# A nanobody against a bacterial MEDS domain-containing protein

Target, a bacterial MEDS domain-containing protein: MHTTRQVTVDLGISDEHVAVSDHVAYFWETEEQFADAVRFLEVGFRGADHGVVFGHPDANAKVLSILKSHGFDHEKLGTDGRLTVLGGKPSGDDMLTEVGGAFQHAIDGGAPLVRLLGNLGWGHRDWPTDLDILEFESKVTGACRSFPCVVVCMYDYTQLSGRIVVHGAYETHPLTVCGNVLRENPHHLAIDTFLAKVEKARAEKVA

Starting nanobody, numbered sequentially rather than by an antibody scheme: EVQLVESGGGLVQAGGSLRLSCVASGITVEESFLAWYRQPPGNERDWVATIVGDNTFYADSVKGRFTVSRDNAKNTLYLQMNSLEPEDTATYYCWDYYDEIWGQGTLVTVSS

Predicted structure:
């Protein structure tokens, strides 16, 4: 096991740092904590990083509003090729393909790092199902290794069910942030193990 | 205080090989987030390759032909370029992500 960190990336949240290709579950319960998570994107915009805002339209709009109130012109960032805003797709595979395409395009365009802030829309009507989102979360951890990126997925742990917190956050994310403290998460599952659980759950639901 | 100095550029025939070096001071390449970029004549800089931790990433146009690596004892970043094509003609720069420092560049010209 390597104990020496090779590179640290400023997470923008309480001076915490992560490694390239890390996938982080960020737990929040207050509006201040939501806004604090947006600083993850802001620290990247002060440099040359590309930002991706990925999620349900309502959450995306909230992130963009906070960026604007903090002095970041998200419309100009978009036209300058520094910011991509993505929504949900009918399946986890479609969501992953869209995110991967956005990452590839940004990196090919010269961005040294892509920062994704995600609010995945758990439980929303007319949105990918919780199983689709679980599949996406699991595959994102593997896909992060294909790009110089950091992915932060936000979890409102006062509104989400315990099942979503356990299976969506803890079982798919190697790292967590709660109370502004970054921790390695020993409870996350190997990608293949988790995907087998999702496949089983899909078969039972369809039947 | 951080400095990056590229070398190894020159004229090479298409199909040939070249190895670029980037000697670093003020940082440790082993613990750095480093990348190679290139600027073709009259064009903007394009990303080429990144090395960070145990990970390497490559632009699609160079995958399978270029290899980024480092020699920690010499505090040096390398770009091994094989199967060179005229489209690879550019000034090549190394870049330090954390400090946002560029090297001065080394010119590679690939003749057909």
């Amino acid at each position: 096991m390597h104990t020496t960190r090779q590179v640290t990336v400023d997470l923008g949240i309480s001076d915490e740092h992560v490694a390239v290709s890390d996938h982080v579950a960020y737990f929040w319960e207050t509006e201040e904590q939501f806004a604090d998570a947006v600083r993850f994107l802001e620290v990247g915009f002060r440099g040359a990083d590309h930002g991706v805002v990925f999620g349900h339209p309502d959450a995306n709009a909230k992130v963009l509003s906070i960026l604007k109130s903090h002095g970041f012109d998200h419309e100009k960032l978009g036209t300058d090729g520094r910011l991509t805003v993505l929504g949900g797709k009918p399946s986890g595979d479609d969501m992953l393909t869209e995110v991967g395409g956005a990452f590839q395009h940004a990196i090919d365009g010269g961005a040294p790092l892509v920062r994704l802030l995600g609010n995945l829309g758990w439980g929303h009507r007319d949105w990918p199902t919780d199983l689709d989102i679980l599949e996406f979360e699991s595959k994102v951890t593997g896909a992060c290794r294909s790009f110089p990126c950091v992915v932060v997925c936000m979890y409102d742990y006062t509104q989400l069910s315990g099942r979503i917190v356990v299976h969506g956050a803890y079982e798919t994310h190697p790292l967590t942030v709660c109370g502004n403290v970054l921790r390695e998460n020993p409870h996350h599952l190997a990608i293949d193990t988790f995907l087998a659980k999702v496949e089983k759950a899909r078969a039972e639901k369809v039947a | 205080e951080v400095q990056l100095v590229e070398s190894g550029g020159g004229l090479v025939q298409a199909g040939g090989s070249l190895r670029l070096s980037c000697v670093a001071s003020g940082i440790t390449v082993e613990e750095s987030f480093l990348a190679w970029y290139r600027q073709p004549p009259g064009n903007e800089r394009d990303w080429v390759a990144t090395i960070v931790g145990d990970n390497t990433f490559y632009a699609d146009s160079v995958k399978g032909r270029f290899t980024v690596s480092r020699d920690n004892a010499k505090n040096t970043l390398y770009l091994q370029m094989n199967s060179l094509e005229p489209e690879d003609t550019a000034t090549y720069y190394c870049w330090d992500y954390y400090d946002e420092i560029w090297g001065q560049g080394t010119l590679v010209t690939v003749s057909s």

All structures and effects on binding described here are computed predictions, not measurements.

## The CDR3 loop

Problem: Each variant is compared with the reference, the best design so far, which at first is the starting nanobody. Its E100, in CDR3, only grazes target G47. What does E100Q do?

Solution: Predicted affinity increases, and the variant becomes the reference. Q100 brushes target A48, while binder V52 loses contact with target V7. These contacts do not explain the gain, though removing a negative charge near target D49 may help.

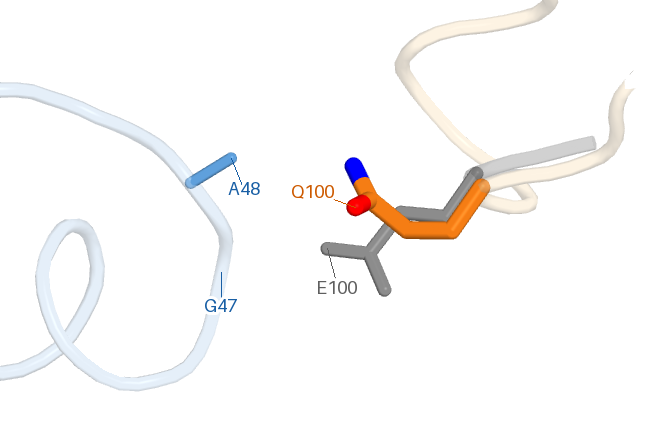
E100Q beside target G47 and A48, with the old side chain in gray, the new one in orange and target residues in blue. Each close-up shows one of several predicted models, with close polar atoms joined by dashes; the description keeps to bonds found in a majority of the models.

Problem: Binder Y98, also in CDR3, rests against target R5. What follows when Y98F removes its hydroxyl?

Solution: There is a predicted gain, and F98 joins Q100 in the reference. The ring now lies against target V7, T8 and V9. Binder F33 also reaches V9, and binder V52 regains V7. A ring without a polar tip probably settles more easily among these valines.

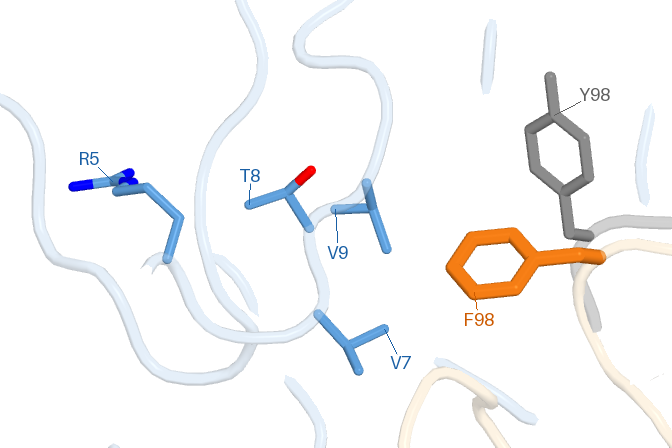
Y98F with target R5, V7, T8 and V9.

## Around the target's N-terminal stretch

Problem: Binder D54, in CDR2, has no stable contact with the target. Does the longer acid of D54E make a difference?

Solution: Predicted affinity is essentially unchanged, so the reference stays. E54 finds no lasting partner either. Binder F98 loses contact with target T8, apparently at little cost.

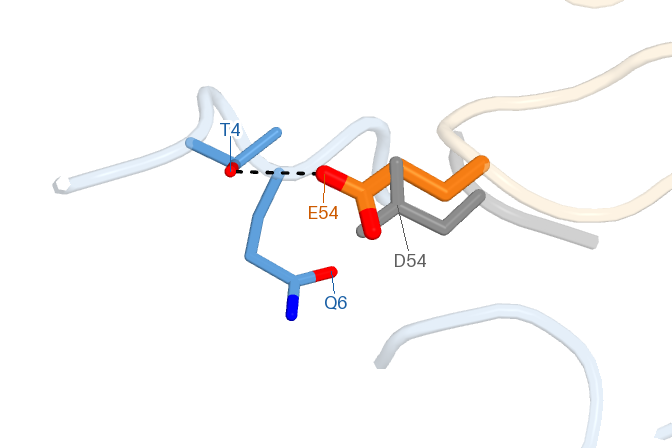
D54E near target T4 and Q6.

Problem: In CDR1, binder E31 lightly touches target V7. How does the shorter acid of E31D fare?

Solution: There is no clear predicted gain or loss, and E31 is retained. D31 lies against target R5. An acid suits an arginine neighbor, but both versions supply that charge, which may be why they perform alike.

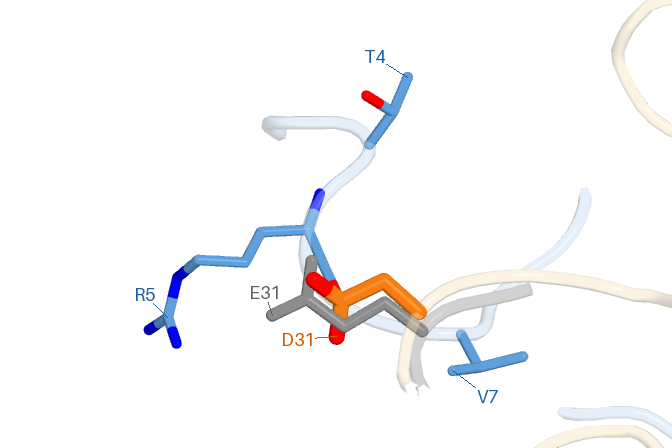
E31D with target T4, R5 and V7.

Problem: Binder F98 covers target V7, T8 and V9. What happens when F98I exchanges the ring for a branched aliphatic side chain?

Solution: Predicted affinity decreases, and F98 stays. I98 keeps only T8, and the contacts of binder F33 with target V9 and binder V52 with target V7 disappear. Hydrophobicity alone seems insufficient here, and the reach and flat face of phenylalanine probably matter too.

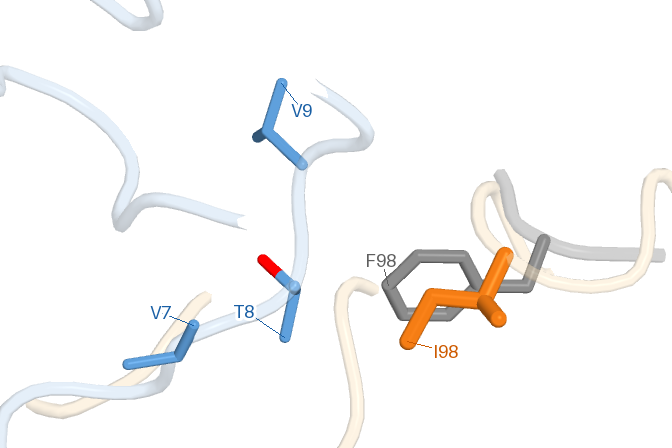
F98I with target V7, T8 and V9.

Problem: D54N replaces binder D54, which has no steady target partner, with a neutral residue of similar shape. What is the effect?

Solution: The result is a predicted loss, and the variant is dropped. N54 has no steady partner either, so contacts offer no explanation. Since glutamate is tolerated, the negative charge may contribute at a distance or through the loop's conformation.

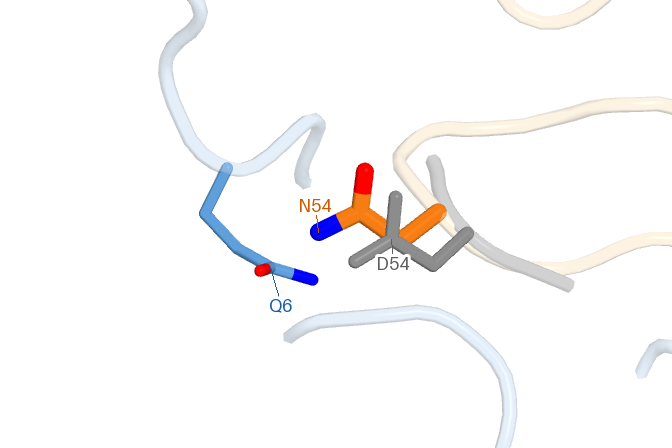
D54N near target Q6.

Problem: E31V puts a small hydrophobic residue where binder E31 skims target V7. How does the design respond?

Solution: Predicted affinity decreases, so the reference keeps E31. V31 makes only glancing contact with target R5 and V7. With aspartate tolerated and valine not, this position seems to favor an acid, plausibly because R5 is close.

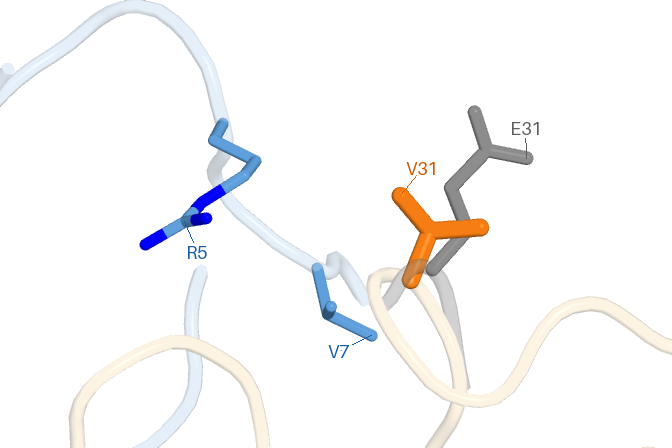
E31V with target R5 and V7.

Problem: Binder G53, in CDR2, just reaches target V7, while binder F98 lies across V7, T8 and V9. What does G53K/F98H do?

Solution: It brings a large predicted loss and is discarded. The nanobody can no longer be placed reliably on the target, so new contacts are unknown. Lysine may crowd the space left by glycine, and histidine may be too polar for the valines, but their effects cannot be separated.

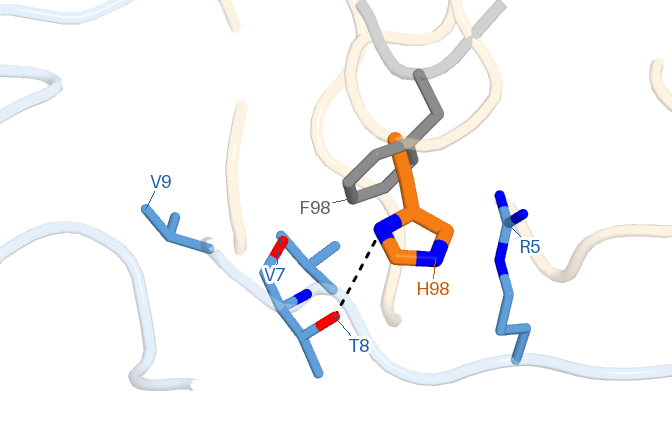
The F98H mutation with target R5, V7, T8 and V9.

## The CDR2 flank and the aromatic contacts

Problem: Binder A59, in CDR2, makes no lasting target contact. What comes of adding a hydroxyl with A59T?

Solution: Predicted affinity holds about level, and A59 remains. T59 does form a hydrogen bond to target D108. Such a bond may merely replace one that each partner would otherwise make with water.

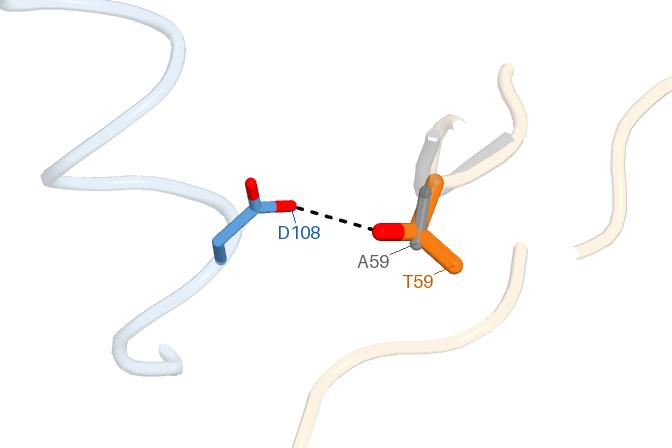
A59T with target D108.

Problem: Binder F33, in CDR1, contacts target V9, V20 and L113. Binder F57, in CDR2, contacts target V20, S146, F147 and P148. How does F33N/F57L compare with the reference?

Solution: Predicted affinity decreases sharply, and neither mutation is kept. No dependable binding arrangement emerges. Both rings cover largely nonpolar surface, which polar asparagine and smaller leucine probably cover less well. Either mutation, or both, could be responsible.

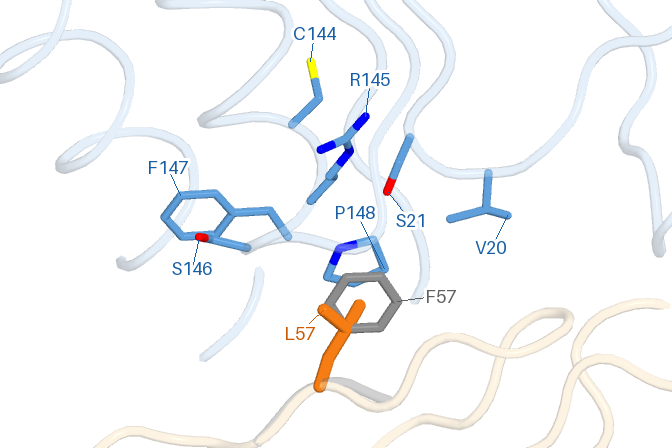
F57L laid onto the reference pose, with target V20, S21 and C144 through P148.

Problem: In CDR3, binder Y97 hydrogen-bonds to target D49 and sits against D49, P112 and L113. What does the positive charge of Y97R do here?

Solution: The predicted loss is large, and Y97 stays. The model cannot settle on a position for the nanobody. Arginine could in principle pair with D49, but it likely cannot replace a ring against proline and leucine.

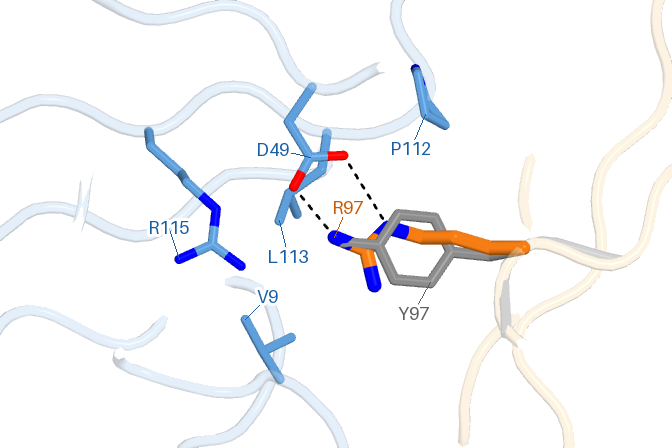
Y97R with target V9, D49, P112, L113 and R115.

Problem: F33Y/Q100E adds a hydroxyl to the binder ring touching target V9, V20 and L113, and restores the original acid where binder Q100 brushes target A48. What is the outcome?

Solution: Predicted affinity decreases steeply, and the reference stands. The modelled complex is too uncertain to read contacts from. Q100E reverses an earlier gain, and the hydroxyl may sit poorly among hydrophobic residues, but the share of each is unknown.

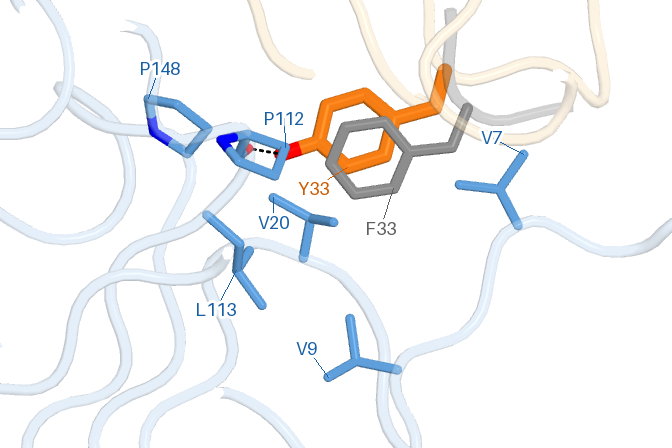
The F33Y mutation with target V7, V9, V20, P112, L113 and P148.

Problem: A59D places an acid where binder A59 has no regular contact with the target. How does this variant fare?

Solution: It suffers a large predicted loss and is set aside. D59 hydrogen-bonds to target Q104 but lies close to target D108, and binder F98 loses target T8. Neutral threonine is tolerated here, so repulsion between the acids is the likely cause, outweighing the hydrogen bond.

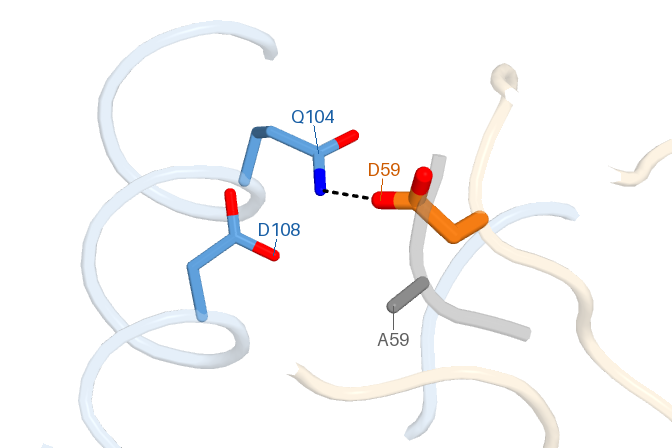
A59D with target Q104 and D108.

## Across the three binding loops

Problem: Binder E30, in CDR1, has only a faint contact with target V7. What does the bulky ring of E30W change?

Solution: Predicted affinity stays about the same, and the mutation is not adopted. W30 touches V7 just as faintly. The position seems too peripheral for extra hydrophobic surface to count.

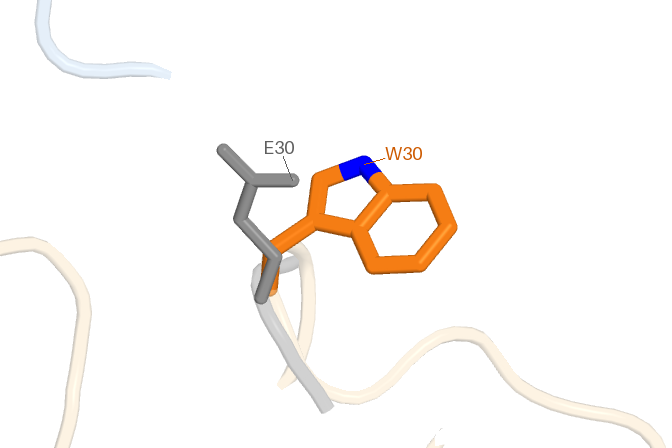
E30W, with no target residue close enough to be drawn.

Problem: Binder G53 grazes target V7, and binder F57 lies against target V20, S146, F147 and P148. What does G53N/F57I do to CDR2's fit?

Solution: A large predicted loss rules the variant out. Its placement on the target is unreliable. The loop may need glycine's flexibility, the nonpolar patch may need a ring, or both. Neither position is ever mutated alone.

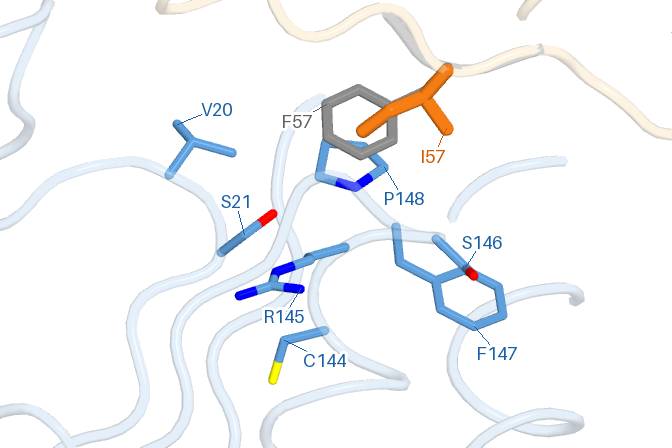
F57I laid onto the reference pose, with target V20, S21 and C144 through P148.

Problem: Binder Y97 bonds to target D49 and rests on P112 and L113. How does Y97N, a smaller side chain that can also form hydrogen bonds, perform?

Solution: Predicted affinity decreases greatly, and Y97 is retained. No trustworthy complex is modelled. Together with the arginine result, this suggests that a possible partner for D49 is insufficient without the ring's nonpolar contact.

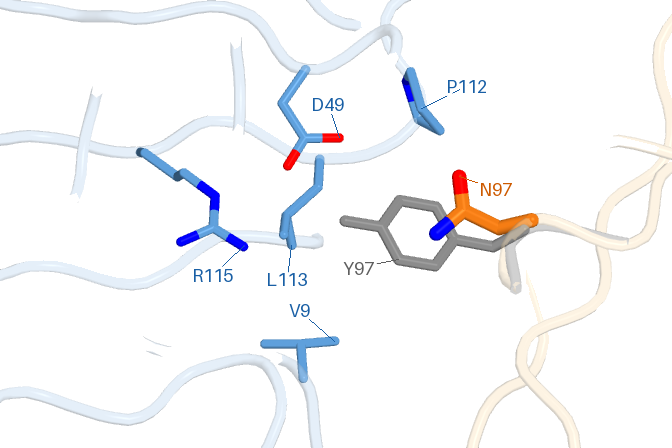
Y97N laid onto the reference pose, with target V9, D49, P112, L113 and R115.

Problem: Binder N55, in CDR2, lightly touches target V20 and S21, while binder D99, in CDR3, has no steady contact. What results from N55K/D99N?

Solution: Predicted affinity increases, and both mutations enter the reference. K55 lies along V20 and S21 and hydrogen-bonds to the V20 backbone. N99 still has no steady partner, and binder F98 loses target T8. Lysine's reach is a plausible reason for the gain, but removing the charge of D99 could also contribute.

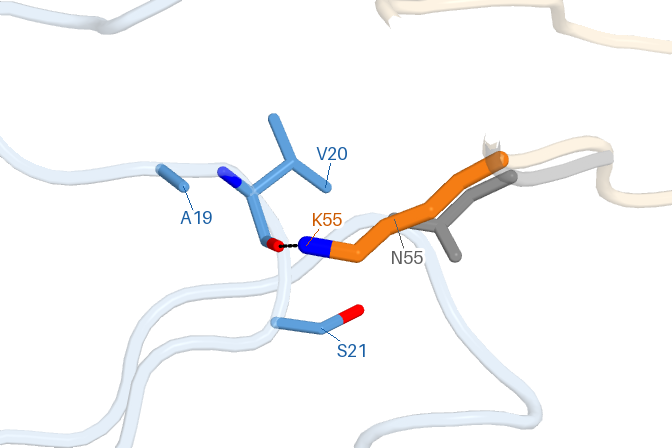
The N55K mutation with target A19, V20 and S21.

Problem: Binder E31 skims target V7, and binder F33 contacts target V9, V20 and L113. What does E31D/F33Y do in CDR1?

Solution: There is a large predicted loss, and the reference is unchanged. D31 forms a salt bridge with target R5. Y33 keeps V9 and V20 and hydrogen-bonds to the backbone of target P112, but loses L113, while binder K55 loses target S21. E31D alone makes little difference in an earlier reference, so suspicion falls on F33Y, whose hydroxyl may disturb the hydrophobic fit. That mutation is never tested alone, however.

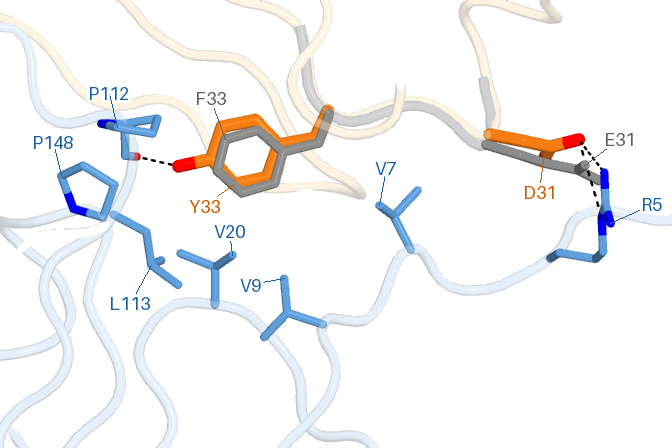
E31D/F33Y with target R5, V7, V9, V20, P112, L113 and P148.

## What this target wants from a binder

The best design overall carries N55K/Y98F/D99N/E100Q, with a large predicted gain over the start and a confidently modelled interface.

Final nanobody: EVQLVESGGGLVQAGGSLRLSCVASGITVEESFLAWYRQPPGNERDWVATIVGDKTFYADSVKGRFTVSRDNAKNTLYLQMNSLEPEDTATYYCWDYFNQIWGQGTLVTVSS

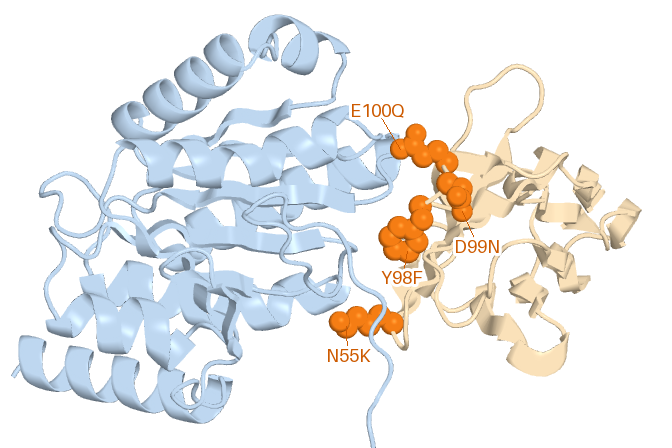
The final complex, with the target in pale blue, the binder in pale orange and side chains that differ from the start as orange spheres.

The predictions favor aromatic side chains on the target's hydrophobic surface. Binder F33 covers target V9, V20 and L113, binder F57 covers V20 and S146 through P148, and binder F98 covers V7 and V9. Binder Y97 combines a ring against target P112 and L113 with a hydrogen bond to D49. The evidence is direct for positions 97 and 98, but comes only from paired mutations for 33 and 57.

Binder Y37, W47, V52 and W95, none of them varied, add contacts with target G110, I107, V7/V20 and P112, respectively.

At the binder's edges, the predictions favor acids at 31 and 54, a neutral amide at 100, and K55 together with N99. They disfavor an acid at 59 beside target D108, and every tested variant that replaces G53 or the rings of F33, F57, Y97 or F98. An added hydrogen bond or salt bridge does not guarantee a predicted gain, especially if it comes with charge repulsion or lost hydrophobic contact.